Interface edits in a minibinder against a Paraburkholderia DUF192 protein

The site on this DUF192 domain-containing protein from Paraburkholderia mixes exposed aliphatic and aromatic side chains with several arginines. A binder must cover the greasy surface while leaving those positive charges access to water or to polar partners.

Target sequence: MRARLVHRGEPTRIVVEVADKAIERMRGLLGRSRLDDDRALWLEPCNAVHTFGMRFPIDVVFIDRRGSVLSIHRNVARGRVLFCWRARAVLELCADAAQALRIEVGGKLVWRALT

Starting binder, a helical design of 94 residues: QTNNSSLDELLFSIEIQRFLYIMTKIMFMQIKRAVEEDEDDEEDVQDAAEMLDENMEEYEEVFREYKDEDPEEVEKLEEFFREKREELRELMQQ

The predicted pose of the binder on its target:
């Protein structure tokens, strides 16, 4: 499902793909050669990710059940495992996109369906 | 490249299986610590436990579809998740 990423109540230019099925969450971005800088992947429910088999670095944002940003991991290379046990969603972005969007711990991230 | 069969084979890779196994153990240990030390918000601990249980159920369903391809490994994963779900249930009932 595609949705608009909303940051602190304001729509961003980022369109998220929402992965809400287990196989989609396990797959993540595997098999892709790139991720456009106006696209992202939103994994929910999710509190852990891996980058094994990834072909490009990404930013990873852990988000709690209220949409508050818990932690931000920038420019994550392949072969990593990341987790945040309090998270309920994970946002995966192009490397450096979290900084460009000014995403900060304690900020609010949600999505709104485009349909 | 968009072949779901290729992506499904990747999901069964030893790296993905190890990831799920390790993360389940880590999450269980974190929940157990939070319950035993009583230092975390009870609502957050309960929510994490429910999410872990739901994830394990979903993982069992996904891997069950691949039992014909690697029955021994799928059986090991199913048993592991079954055991951890029972342990989690017992932990959260205290």

All structures and changes in binding here come from computation, not experiment. Each mutant is built on and compared with the parent, the best design so far. Residues belong to the binder unless assigned to the target.

The complex formed with F19→S/A48→Y/N55→I is likely looser than with the parent. In the parent, F19 on helix 2 lies against target A48, V49, H50 and V81. On helix 3, A48 meets target W85, and N55 grazes target R25 and P45. Serine may leave a hydrophobic patch uncovered and tyrosine may crowd the tryptophan, but the mutant cannot be placed reliably enough to tell.

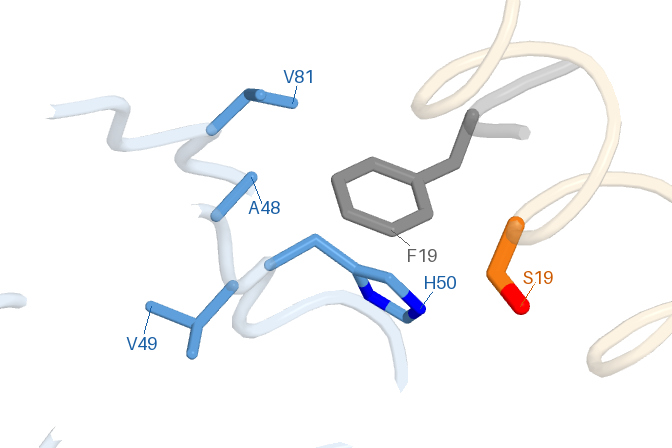
F19→S, with the old side chain gray, the new one orange, and target A48, V49, H50 and V81 blue. In every panel, a dashed line is a polar contact in that particular model; some don't hold up in repeat predictions, and the text doesn't count them.

L7→Y/I16→F/V45→L is expected to weaken binding. Before the edits, L7 on helix 1 rests on target R27, I16 on helix 2 meets target H50, and V45 on helix 3 skims target W85. All three side chains grow, but no dependable model shows whether they clash.

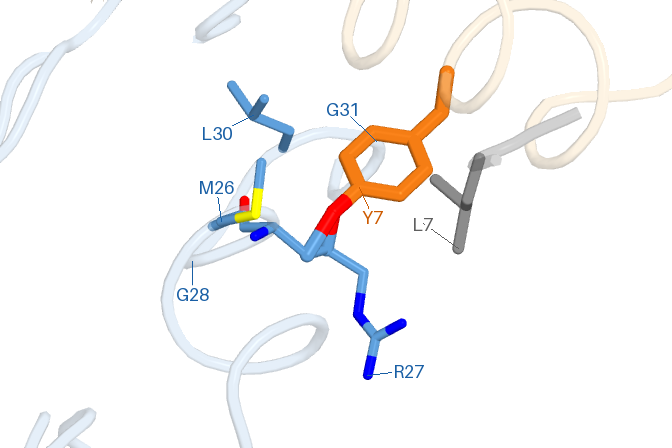
L7→Y beside target M26, R27 and L30.

Following L7→F/L11→A/M51→Q, the target is predicted to be bound less well, and the binder's position is uncertain. The parent's L11 covers target I23 and M26, while M51 on helix 3 fits against target P45, C46, N47 and R88. Shortening one and making the other polar could each sacrifice hydrophobic packing, though the bulkier F7 may also contribute.

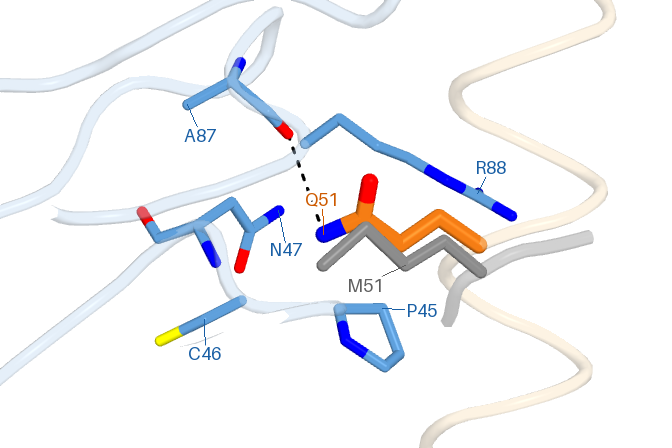
M51→Q beside target P45, C46, N47 and R88.

For A48→V/E58→D, computed binding stays about the same. V48 still meets target W85, and D58 on helix 3 keeps both the contact with target A22 and the salt bridge to target R25. L7 additionally reaches target L30. These conservative edits appear tolerated but are not kept.

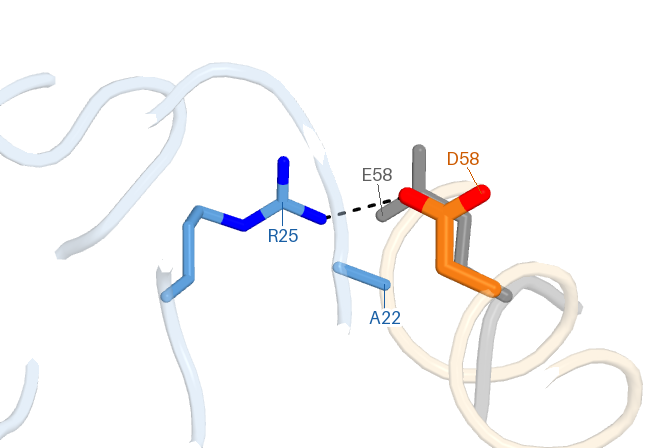
E58→D beside target A22 and R25.

Should M51→V/E58→R be made, recognition of the target is expected to deteriorate. No trustworthy structure emerges, but valine plausibly lacks methionine's reach toward the target's P45–N47 loop, and arginine puts a like charge where E58 pairs with target R25.

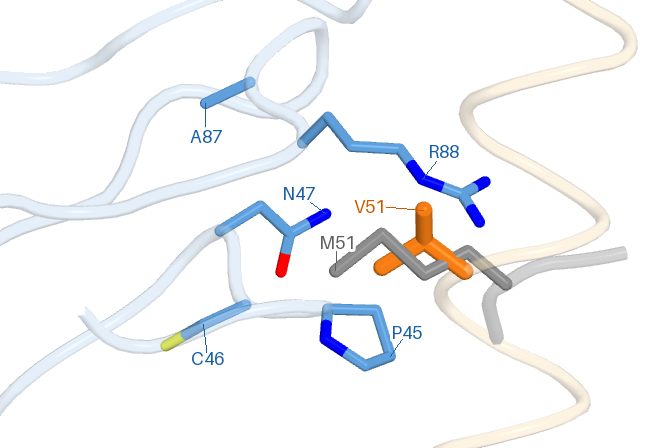
M51→V beside target P45, C46, N47 and R88.

The predicted verdict on E43→D/D44→P/A48→V is greatly reduced binding. In the parent's helix 3, E43 pairs with target R65, and D44 with target R65 and R86. The mutant's contacts are unresolved. Since V48 is tolerated alongside D58, suspicion falls on the other edits: aspartate shortens one acid, while proline removes the other and may distort the helix.

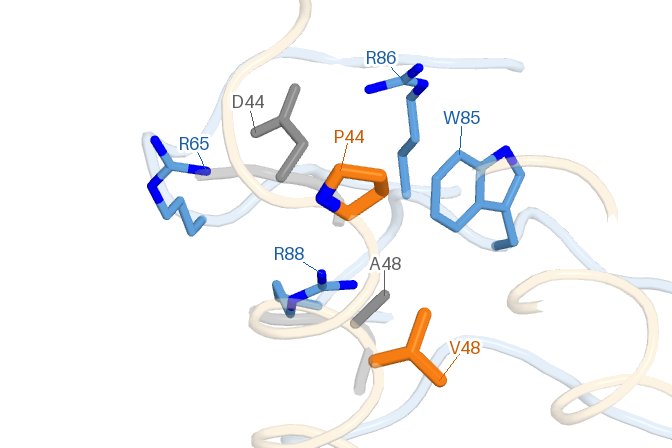
D44→P/A48→V laid onto the parent's pose, with target R65, W85, R86 and R88.

With N4→S/D40→E, the complex is likely about as tight as the parent's. Both positions lie in loops. Residue 4 has no lasting contact in either form, and where D40 leans on target W85, E40 only brushes target W85 and R86. That contact seems to matter little, and the parent stays.

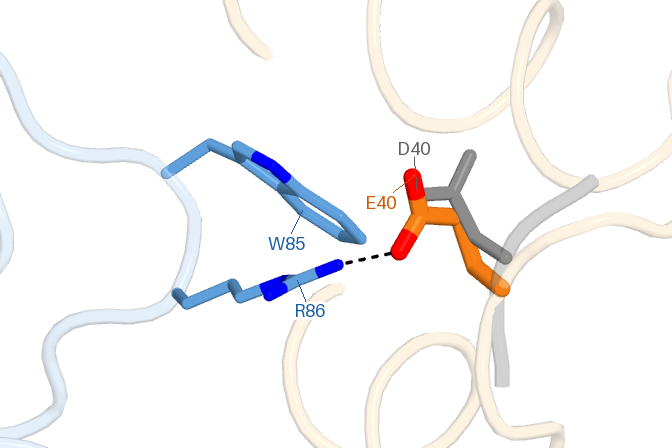
D40→E beside target W85 and R86.

L10→Y/D47→S is expected to improve binding, and this mutant becomes the parent. On helix 3, S47 hydrogen-bonds to target R88 in place of the aspartate's salt bridge. Hydrogen bonds also appear from D40 to target W85 and from N55 to target R25, and D41 pairs with target R65. Helix 1 loses contacts: residue 10 with target L30, L7 with target R27, and L11 with target I23 and M26. The small serine may let helix 3 settle more favorably, although neither edit is tested alone.

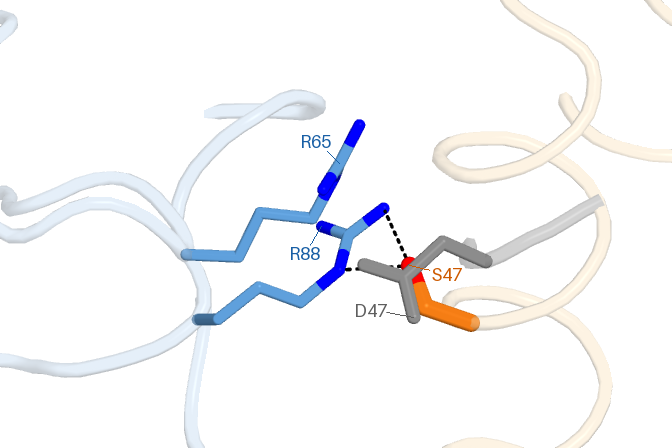
D47→S beside target R65 and R88.

After E58→Q/V62→K, the target is predicted to be bound far worse, with no reliable placement of the binder. Glutamine removes the charge that pairs with target R25. Lysine brings a positive charge to where V62, on helix 3, covers the nonpolar target I23 and M26. Either could be costly.

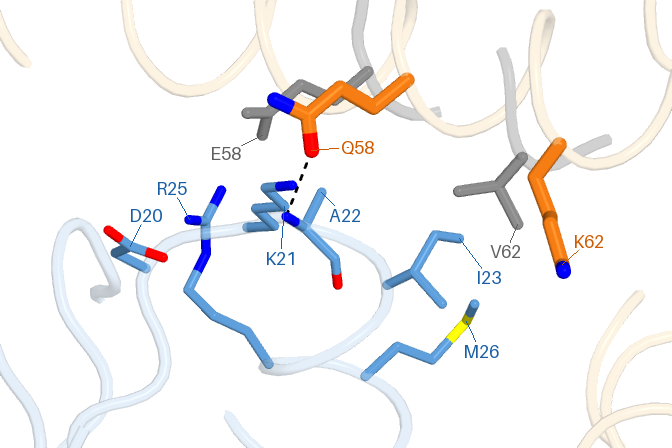
E58→Q/V62→K beside target A22, I23, R25 and M26.

For Y10→L/M27→N/D44→E, modelled binding improves, and all three edits are carried forward. The restored L10 again meets target L30. On helix 2, N27 trades methionine's packing against target N47, F83 and W85 for a hydrogen bond to target N47. E44 retains the salt bridge to target R65 and a backbone hydrogen bond to target R88, and adds a salt bridge to the latter, plausibly through its longer reach. E15 gains target F52, while L20 leaves target M26 and D41 loses its bridge to target R65. The credit cannot be divided among the edits.

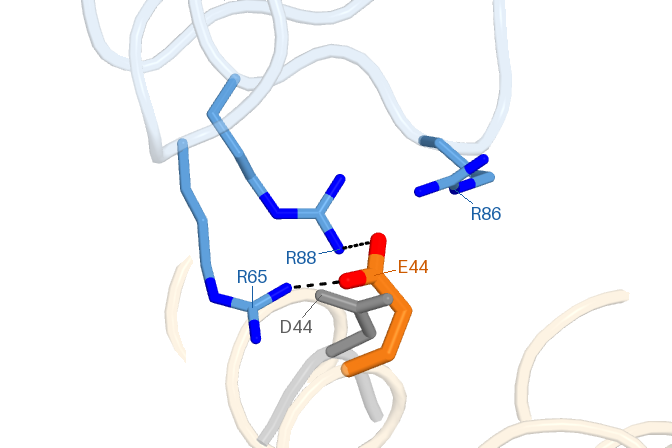
D44→E beside target R65, R86 and R88.

Should T2→V/I26→R/E44→F be made, recognition is expected to continue essentially unaltered, so the parent stands. Loop residue 2 leaves target G31, and R26 lies against target F83 as isoleucine does. F44 exchanges salt bridges for packing against target R65, W85, R86 and R88. D41 replaces E43 as the partner of target R65, while L11 and L20 regain target I23 and M26, respectively. New packing may offset the lost charge pairing.

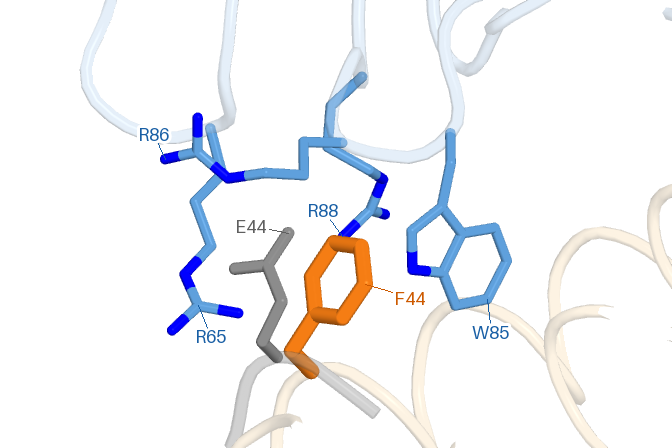
E44→F beside target R65, W85, R86 and R88.

The computed verdict on F19→Q/V62→Y is reduced binding. Q19 touches target H50 and F52 but abandons target A48, V49 and V81, and M23 moves from target F83 to target V49. Y62 keeps valine's partners, target I23 and M26. Loss of the phenyl ring is the likelier cause, consistent with the S19 mutant, though neither isolates it.

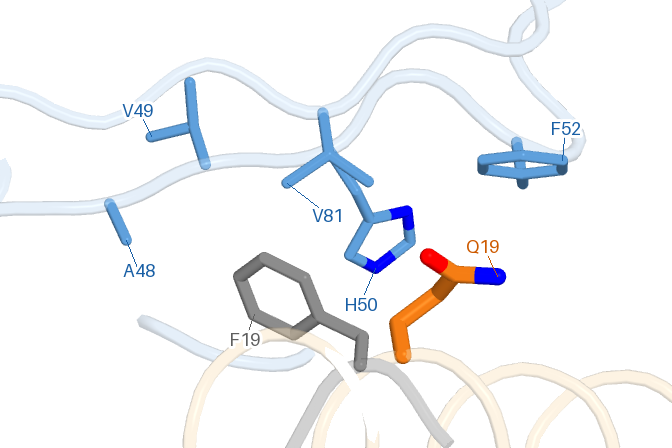
F19→Q beside target A48, V49, H50, F52 and V81.

The complex bearing Q30→N/V62→I is likely little different in strength from the parent's. N30 on helix 2 still touches target W85, and I62 adds target A22 to valine's contacts. Both edits preserve side-chain character, which may explain their tolerance. Neither is kept from this mutant.

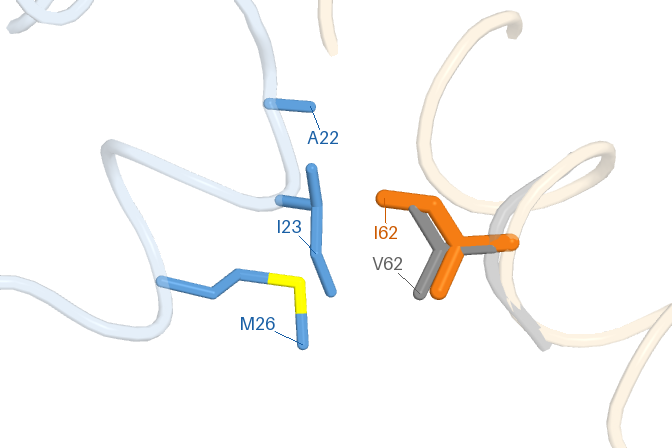
V62→I beside target A22, I23 and M26.

T2→V/N55→D is expected to weaken binding. Residue 2 again loses target G31, while D55 turns a hydrogen bond with target R25 into a salt bridge. The contacts do not readily explain the decline. One possibility is that stripping water from the carboxylate costs more than the ion pair returns.

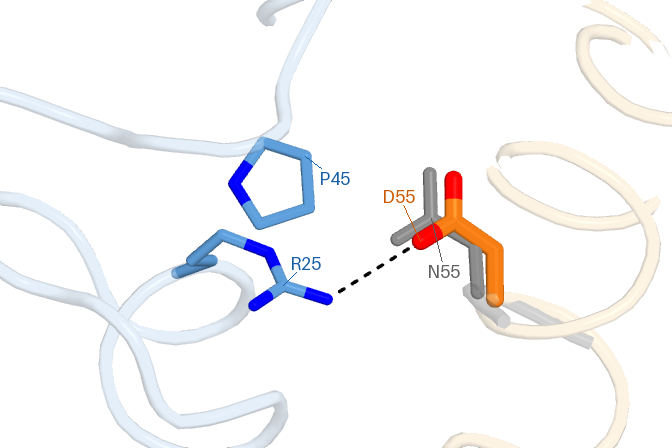
N55→D beside target R25 and P45.

Following N27→R/A34→E, the target is predicted to be held more weakly. R27 lies against target F83 without the hydrogen bond to target N47, and residue 34 on helix 2 makes no persistent contact either way. The binder shifts: F12 gains target L30, F52 and G53, but E15 loses target F52 and F19 loses target A48 and V49. The long arginine may fit poorly in the parent's arrangement.

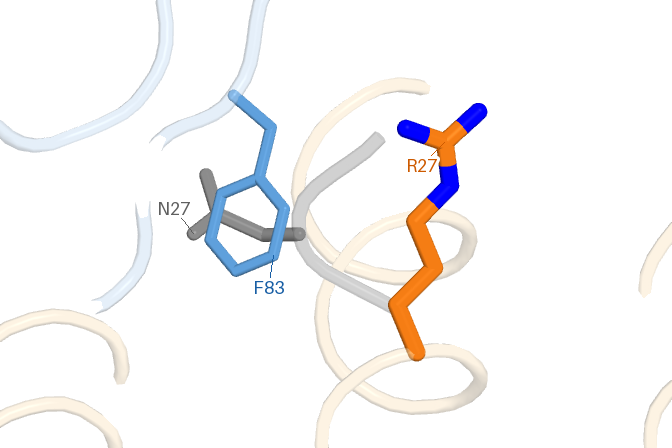
N27→R beside target F83, with the parent laid onto the new pose.

For I16→Y/Q30→N, predicted binding improves, and the mutant becomes the parent. Y16 keeps target H50 and also reaches target M26, while N30 stays on target W85. L10 gains target H50, although F63 leaves target M26 and N55 loses its hydrogen bond to target R25. Because N30 brings no evident gain alongside I62, the tyrosine's wider span is the more plausible cause, though it is not tested alone.

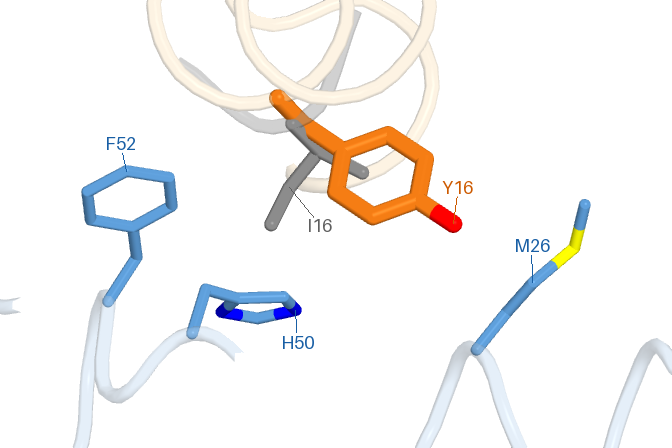
I16→Y beside target M26, H50 and F52.

Should N27→Q/M51→H be made, recognition is expected to deteriorate sharply. Q27 preserves the hydrogen bond to target N47 and the contact with target F83. H51 still meets target P45, C46 and N47 but loses target R88, and E44 loses both its salt bridge and its backbone hydrogen bond to that arginine. A rigid, polar ring may substitute poorly for flexible methionine, though the longer Q27 could share the blame.

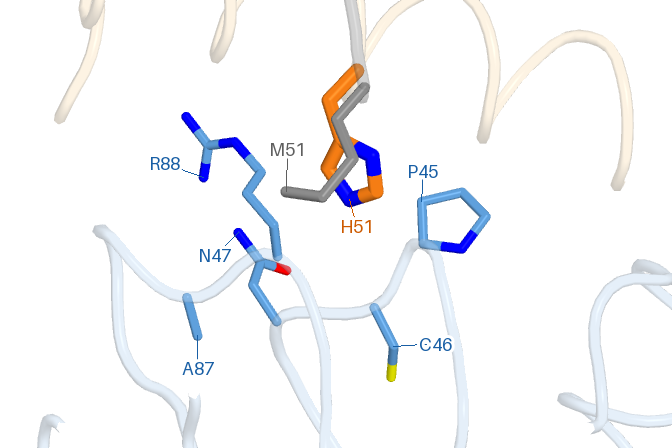
M51→H beside target P45, C46, N47 and R88.

The best design overall carries I16→Y/M27→N/Q30→N/D44→E/D47→S. Its interface is modelled with confidence, and it is predicted to bind far better than the starting binder.

Final sequence: QTNNSSLDELLFSIEYQRFLYIMTKINFMNIKRAVEEDEDDEEEVQSAAEMLDENMEEYEEVFREYKDEDPEEVEKLEEFFREKREELRELMQQ

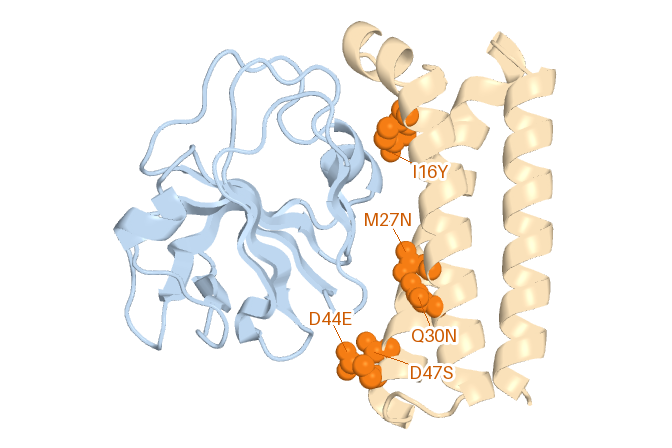
The final complex, with the target pale blue, the binder pale orange and side chains that differ from the start as orange spheres.

The predictions favor a largely hydrophobic face on helix 2: Y16 spanning target M26 and H50, F19 covering target A48, V49, H50 and V81, and M23 and I26 against target F83. Beside these, a compact amide at 27 suits target N47. Helix 1 adds leucines at 7, 10 and 11 along the target's I23–L30 stretch. On helix 3, the favored designs surround target R88 with glutamate at 44, serine at 47 and methionine at 51, although phenylalanine at 44 appears tolerated. They also keep acids facing target R65, an acid at 58 for target R25, and valine or isoleucine at 62 for target I23 and M26.

Because the edits come in groups, the cautions are inferences. The predictions disfavor polar replacements for F19, arginine at 27, proline at 44, glutamine, valine or histidine at 51, aspartate at 55, loss of the acid at 58, and lysine at 62. They give no reason to maximize salt bridges, and instead favor continuous hydrophobic packing bordered by polar side chains of the length that fits.